# Reading a minibinder's interface with initiation factor IF-1

Translation initiation factor IF-1 is a small protein that helps bacterial ribosomes begin protein synthesis. The site considered here spans several strands and their neighbouring loops, mixing hydrophobic side chains with polar and acidic ones.

Target sequence: MAKEEAITVDGTVLEPLPNAMFRVELENGHKVLAHISGKMRMHYIRILPGDKVTVELSPYDLSKGRITYRKK

Starting minibinder, 86 residues: HEESDEGLSPKERRRRRLRRAGRRRLRALRRLARRLWGKFTPEQRERIEESLDMLAWLIELKPDKVRLALKGLKKMMEEFAEENQQ

Here is the predicted structure of the unmutated complex.
Amino acid sequence: MAKEEAITVDGTVLEPLPNAMFRVELENGHKVLAHISGKMRMHYIRILPGDKVTVELSPYDLSKGRITYRKK
Amino acid sequence: HEESDEGLSPKERRRRRLRRAGRRRLRALRRLARRLWGKFTPEQRERIEESLDMLAWLIELKPDKVRLALKGLKKMMEEFAEENQQ
């Protein structure tokens, strides 16, 4: 019965930021700061402006998240 | 008739119930924010407003995933109010 409570949403990358962070615009117009997941970093996934991504939002700070997947 | 749960799958009925519950909880959080508003700094107010707007969206999109975030916002508002007493 242990269910994951991660909040996964889709967004579009707007710009890179220092320290491997990215600004991502969600479908509701809000912007969040997101870092790439360790798995994506290990596979050298590059994130560019305009990329569609999946973001896992922090329930403790909904303005922050983790990019877990890059779509085409 | 589209006004009732008739014809909805069990999954769709659960999602509708969760959305209604989420909306009720969000209204309670908005009431709490109004009650405590004078105790928040401008930066805290902005963060609370953004969180409320985000939750309103997420309740409709992912109603089964918002429980922790709803509880977290309540706790955050209560902590802000306690920090700024005195």

All structures and effects on binding described here are computed, and none has been checked by experiment.

At the start, the binder's second helix lays Met54, Leu55, Trp57 and Leu58 against a target surface that includes Ile7, Val9, Leu26 and Leu62. A loop leads into the third helix, which meets target Pro59. Each candidate is made from the best design so far, called the reference, and compared with it. Swaps always refer to binder residues.

## The third helix and the target's Pro59 loop

Problem: What happens when Leu68Phe and Ala69Leu enlarge neighbouring side chains on the third helix?

Solution: The pair is predicted to destabilize the complex. Position 68 keeps target Pro59 but trades Glu5 and Tyr60 for Glu4, while position 69 adds target Ile7 and Leu62. Elsewhere some contacts form, but binder Leu58 leaves target Leu62, and binder Lys62 loses its hydrogen bond to the backbone of target Thr8. The added bulk may shift how the binder sits.

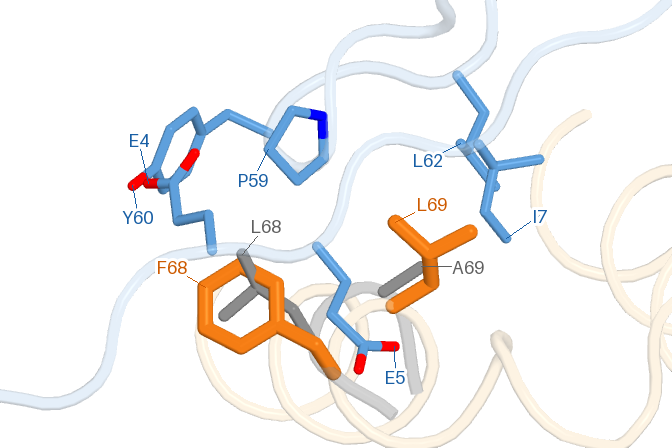
Leu68Phe and Ala69Leu, with old side chains gray, new ones orange, and target Glu4, Glu5, Ile7, Pro59, Tyr60 and Leu62 blue. Only one of the repeated predictions is pictured each time, with dashes for its possible hydrogen bonds; the text follows the consensus of the predictions, so the two can differ.

Problem: How does Leu68Tyr fare on its own?

Solution: It is expected to hurt. Tyrosine keeps target Pro59 and Tyr60 and hydrogen bonds to the latter, but gives up leucine's contact with target Glu5. The new bond apparently does not repay the altered packing.

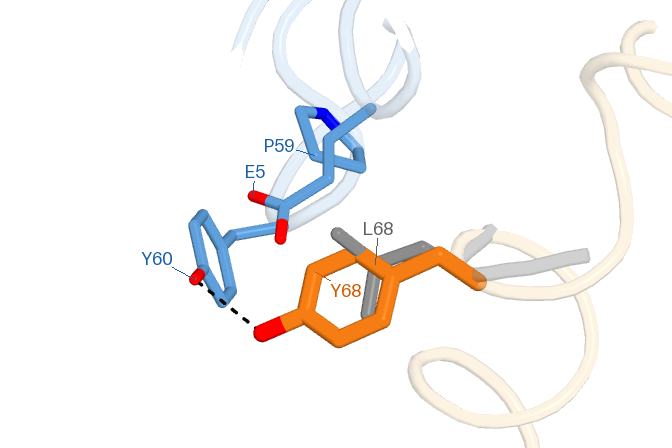
Leu68Tyr beside target Glu5, Pro59 and Tyr60.

## The helical face and the hydrophobic patch

Problem: Does removing a hydroxyl from the second helix, through Ser51Ala, matter?

Solution: The candidate is about level by the score and is not kept. Serine and alanine both merely graze target Leu62, so the hydroxyl seems to contribute little.

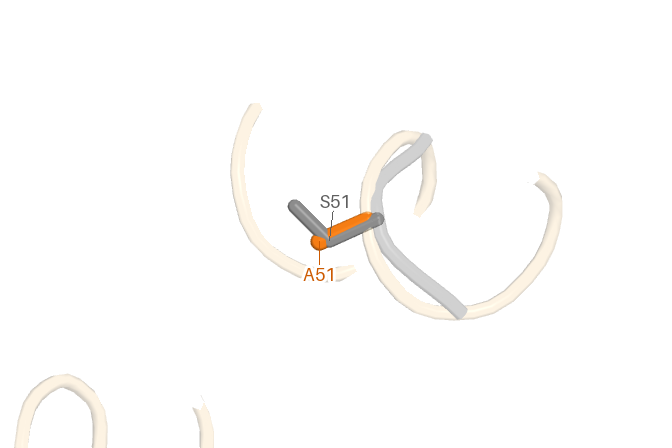
Ser51Ala, with no target residue near enough to draw.

Problem: What does Leu58Asn, further along that helix, do?

Solution: It is predicted to destabilize the complex severely. Leucine nestles among target Ile7, Leu57 and Leu62, whereas the asparagine candidate cannot be placed reliably. Burying an amide among hydrocarbons probably strips away its water without offering hydrogen bonds in return.

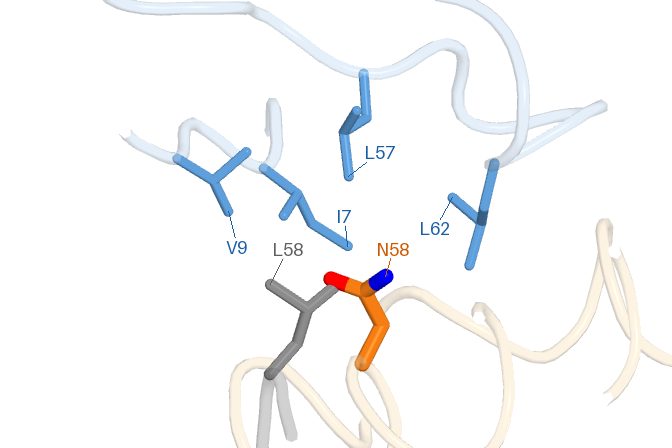
Leu58Asn with target Ile7, Val9, Leu57 and Leu62.

Problem: What if Ala69Leu is the only swap on the third helix?

Solution: The candidate is far inferior by the score. Alanine rests against target Pro59, and with leucine no dependable binding arrangement emerges. Space may be tight, although leucine does find a place alongside Leu68Phe; the contacts do not explain why that pair suffers less.

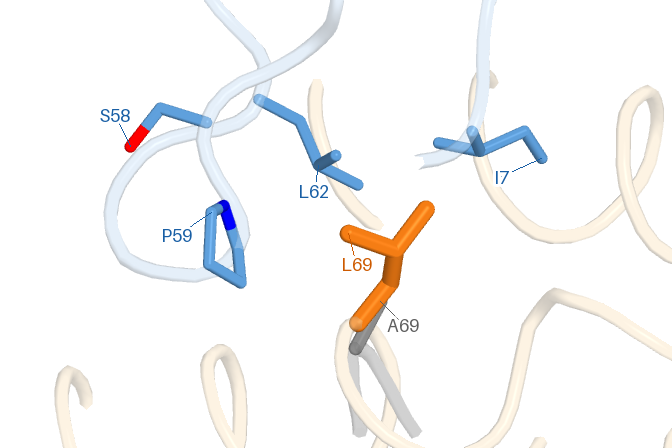
Ala69Leu near target Ile7, Ser58, Pro59 and Leu62.

Problem: How do Leu55Tyr in the second helix and Lys65Arg in the loop work together?

Solution: They are expected to hurt badly. In the reference, Leu55 lies against target Leu62, and Lys65 skims the target from Glu4 to Ile7. Both replacements are larger, but the resulting model is too uncertain to show contacts, and neither swap can be blamed alone.

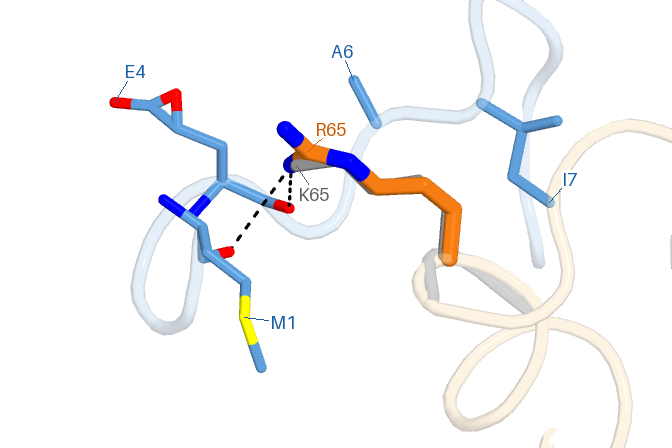
Lys65Arg with target Met1, Glu4, Ala6 and Ile7.

Problem: What follows from pairing Leu61Ala, at the end of the second helix, with Leu68Tyr?

Solution: The prediction is a less stable complex. Alanine loses a light touch on target Val9, tyrosine again lacks the contact with target Glu5, and binder Trp57 slips off target Leu26. Since Leu68Tyr is already unfavorable alone, the alanine's share is unclear.

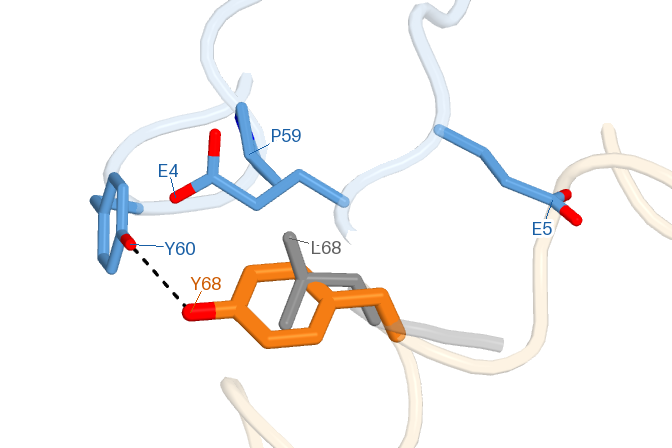
Leu68Tyr with target Glu4, Glu5, Pro59 and Tyr60.

Problem: And if that position grows instead, through Leu61Tyr?

Solution: This candidate is inferior by the score. Tyrosine sits more fully on target Val9 and hydrogen bonds to target Glu27, but binder Trp57 loses its packing against target Leu26 and Glu27. The local gain seems to come at the expense of the residue one helical turn away.

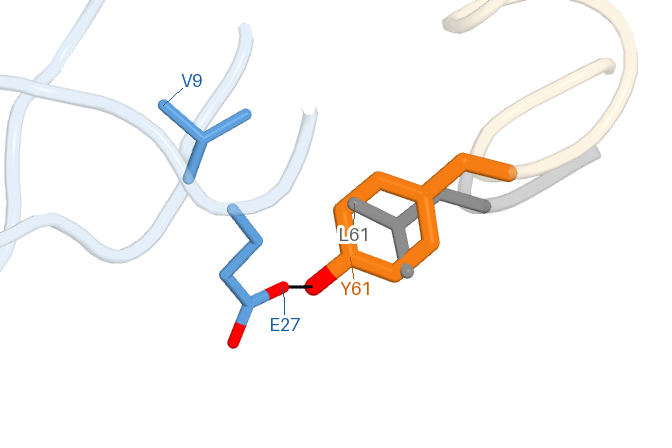
Leu61Tyr beside target Val9 and Glu27.

Problem: What comes of changing both contacting helices with Leu58Pro and Ala69Leu?

Solution: A large destabilization is predicted. The original residues touch the target's hydrophobic patch and Pro59, respectively, while the candidate has no trustworthy placement. Proline lacks the backbone hydrogen a helix needs and may distort it, though Ala69Leu already does very poorly alone.

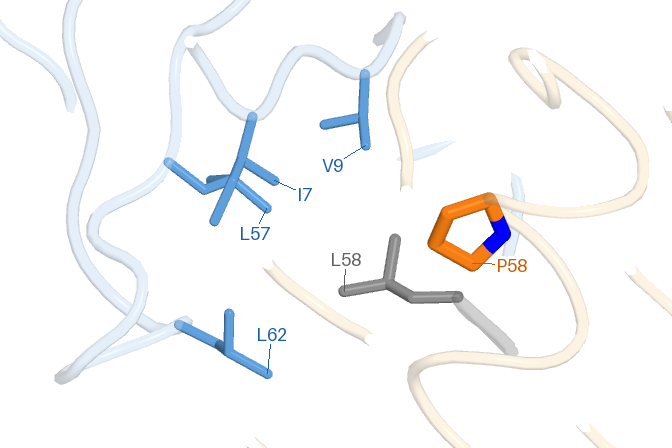
Leu58Pro with target Ile7, Val9, Leu57 and Leu62.

## The connecting loop and its flanking helices

Problem: What is the effect of shortening a loop side chain with Lys65Ala?

Solution: It is predicted to stabilize the complex, and this candidate replaces the starting design as the reference. Where lysine only brushes the target, alanine settles against target Glu5 and Ile7, and binder Ala69 gains target Leu62. Lysine might look like a natural partner for the nearby glutamates, but a close fit apparently counts for more here.

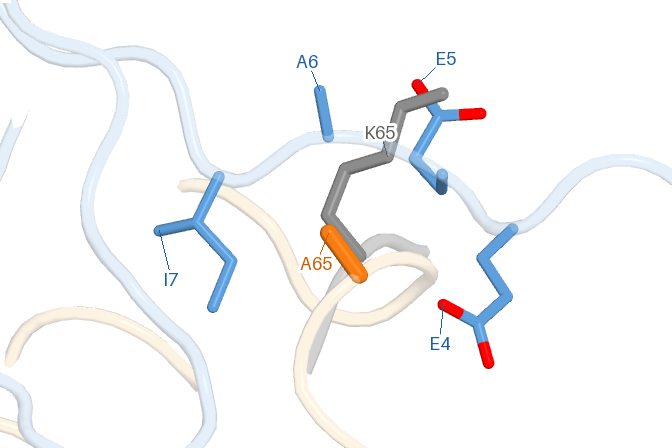
Lys65Ala beside target Glu4, Glu5, Ala6 and Ile7.

Problem: With Ala65 carried forward, how does the conservative swap Leu58Met fare?

Solution: It is expected to hurt greatly. Leucine contacts target Ile7 and Leu62 in the reference, and methionine leaves the binding geometry unresolved. Taken with the asparagine result, this suggests that the site needs leucine's branched shape as well as its hydrophobicity.

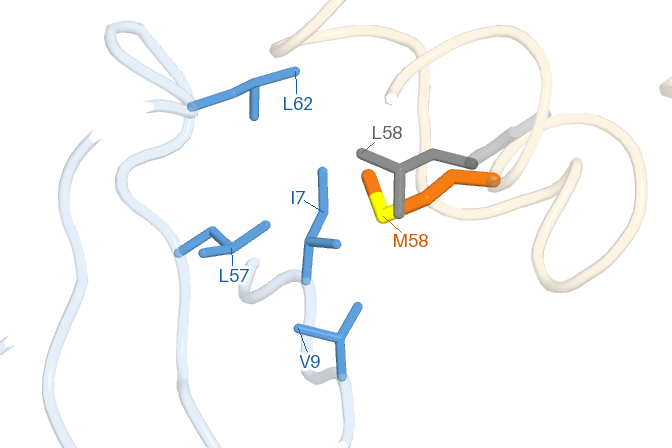
Leu58Met with target Ile7, Val9, Leu57 and Leu62.

Problem: What do Met54Ser in the second helix and Asp64Tyr in the loop do together?

Solution: They leave the candidate far inferior by the score. Methionine spans target Leu26, His30 and Leu62, whereas serine loses Leu26 and scarcely reaches the others. Tyrosine removes a negative charge near target Glu5 but hardly engages it. Lost hydrophobic packing is a plausible cause, though the swaps are not separated.

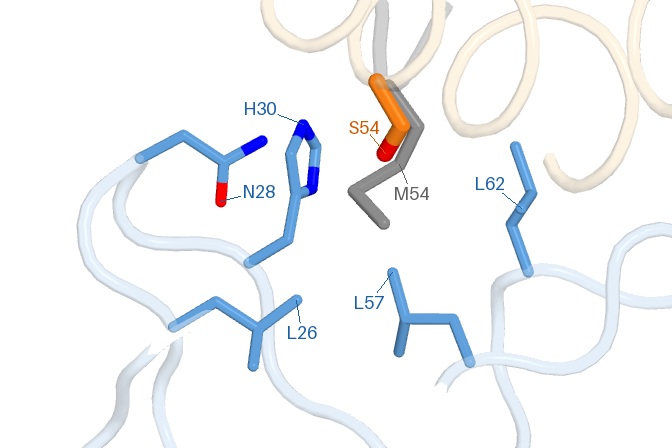
Met54Ser with target Leu26, Asn28, His30, Leu57 and Leu62.

Problem: How does the complex respond to Leu55Met in the second helix with Lys62Asn in the loop?

Solution: It is predicted to be strongly destabilized. Asparagine preserves the hydrogen bond to the backbone of target Thr8, while methionine retains only a glancing contact with target Leu62. Looser packing could be responsible, as could losing a positive charge near an acidic stretch of the target.

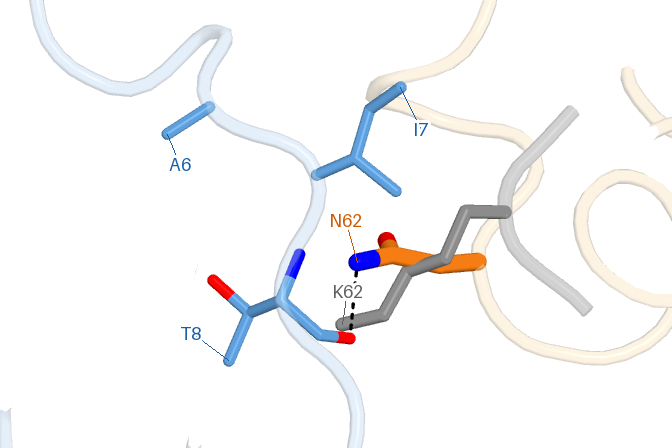
Lys62Asn beside target Ala6, Ile7 and Thr8.

Problem: What about Arg47Glu and Leu55Phe, both on the second helix?

Solution: The pair is expected to do considerable harm. In the reference, Arg47 forms a salt bridge with target Asp61 and Leu55 meets target Leu62; the candidate yields no reliable arrangement. Charge repulsion and crowding by the ring are both reasonable suspects.

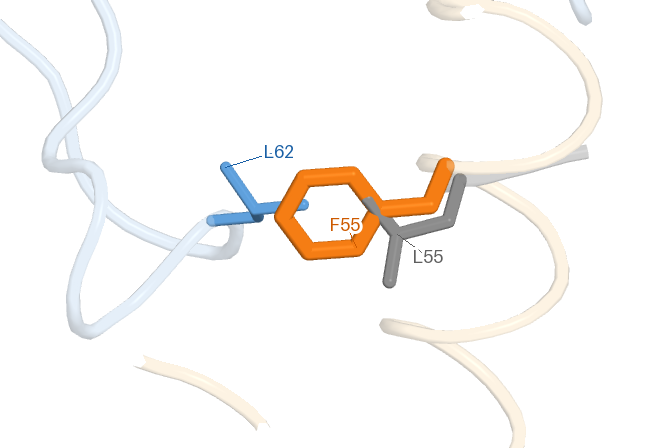
Leu55Phe beside target Leu62.

Problem: Suppose Arg47Val takes a positive charge off the second helix while Leu68Lys adds one to the third. What then?

Solution: By the score, the candidate is inferior. Valine cannot keep the salt bridge to target Asp61, and binder Leu58 loses target Leu62. Lysine lies against target Glu4 and Pro59, as leucine does in the current reference. The lost contacts may explain the result, but neither swap is tested alone.

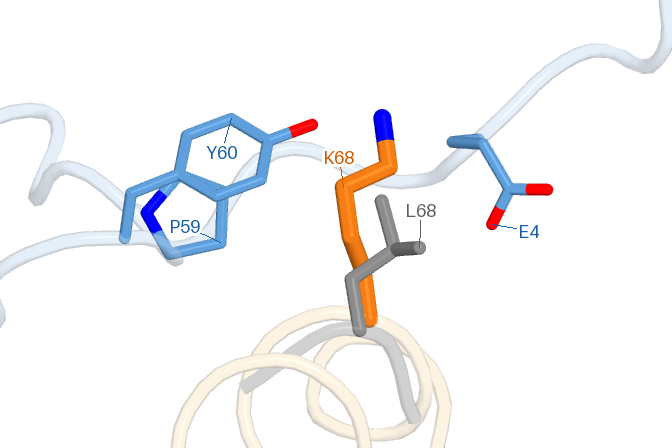
Leu68Lys with target Glu4, Pro59 and Tyr60.

Problem: What does a polar ring in the loop, Ala65His, bring?

Solution: It is predicted to destabilize the complex. Histidine hydrogen bonds to target Glu5 but gives up target Ile7, and binder Leu68 loses target Glu4. With both lysine and histidine trailing alanine, this position appears to suit a small side chain.

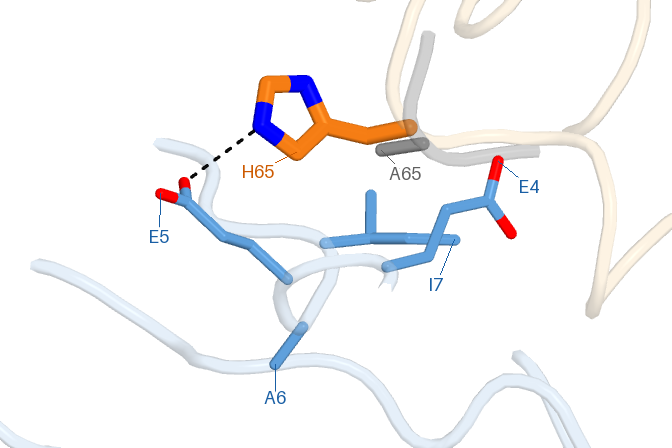
Ala65His beside target Glu4, Glu5, Ala6 and Ile7.

## The rim of the interface and beyond

Problem: How does Glu50Phe on the second helix fare alongside Leu68Lys on the third?

Solution: The candidate is far superior by the score and becomes the reference. Glutamate only grazes target His30, whereas phenylalanine covers target His30, Leu62 and Ser63, and binder Asp53 now meets His30 too. Lysine keeps target Glu4 and Pro59 and adds a hydrogen bond from its backbone to Glu4.

The ring plausibly extends the hydrophobic face, while lysine's charge may suit its acidic surroundings. Because Leu68Lys also appears in an inferior candidate, it is tempting to credit phenylalanine, but that candidate also lacks binder Arg47. The gain belongs to the pair.

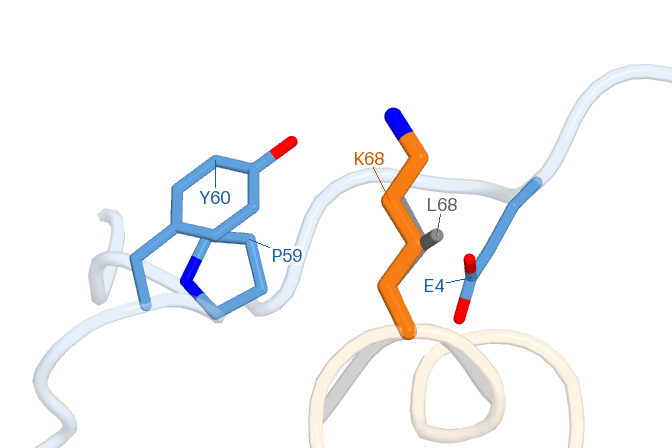
Leu68Lys near target Glu4, Pro59 and Tyr60.

Problem: Does Ala28Gly, in the first helix, make a difference?

Solution: Little change is predicted, and the reference stands. Neither residue makes a lasting contact with the target. Glycine can loosen a helix, but no such cost is evident here.

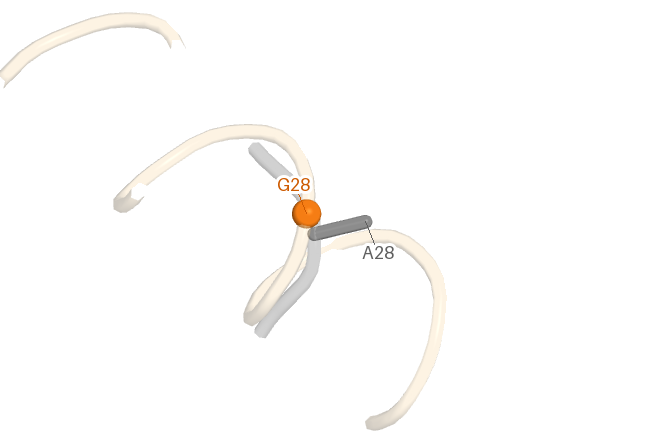
Ala28Gly, with no target residue within drawing distance.

Problem: What happens when Asp64Asn neutralizes a charge in the loop?

Solution: It is expected neither to help nor to hurt appreciably, so aspartate stays. Aspartate sits against the similarly charged target Glu5, and asparagine replaces that contact with a hydrogen bond. This looks favorable, and the contacts do not explain the absence of a gain.

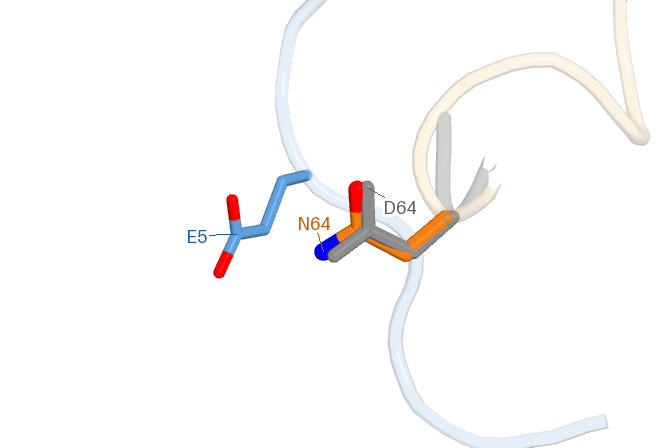
Asp64Asn beside target Glu5.

## The whole interface

The best design carries Glu50Phe, Lys65Ala and Leu68Lys. It is far superior to the start by the score, and its interface is predicted with confidence.

Final sequence: HEESDEGLSPKERRRRRLRRAGRRRLRALRRLARRLWGKFTPEQRERIEFSLDMLAWLIELKPDAVRKALKGLKKMMEEFAEENQQ

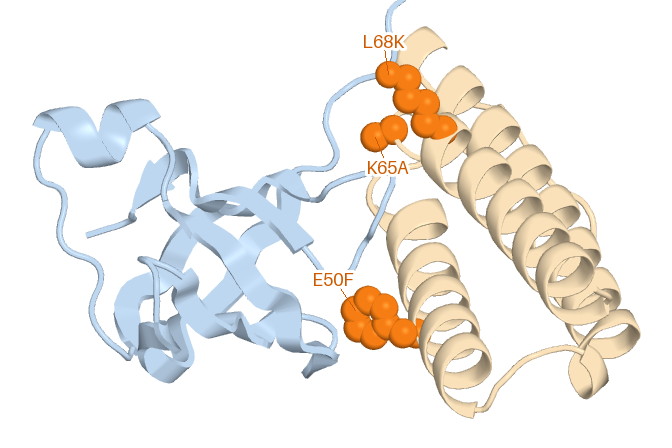
The final complex, with the target pale blue, the binder pale orange and the side chains that differ from the start as orange spheres.

What, then, does IF-1 want from a binder? The predictions favor a hydrophobic face on the second helix, where Phe50, Met54, Leu55 and Leu58 gather around target Leu62 and Trp57 covers target Val9, Leu26, Glu27 and Asn28. The case for leucine is clearest at binder position 58, where even methionine fares very poorly. The evidence at positions 50, 54 and 55 comes only from paired swaps.

In the loop and third helix, the models prefer alanine at binder positions 65 and 69, close against target Ile7 and Pro59, respectively. Lysine at position 68 is favored in company with Phe50, whereas candidates with aromatic rings at 68 fall behind. Hydrogen bonds complete this edge, from binder Lys62 to the backbone of target Thr8, and from the backbones of binder Val66, Arg67 and Lys68 to target Glu4.

The predictions argue against enlarging those alanines, putting polar groups into the hydrophobic face and, more tentatively, removing binder Arg47. They also disfavor gaining a hydrogen bond at the cost of existing packing, as happens with tyrosine at position 61 or 68 and histidine at position 65.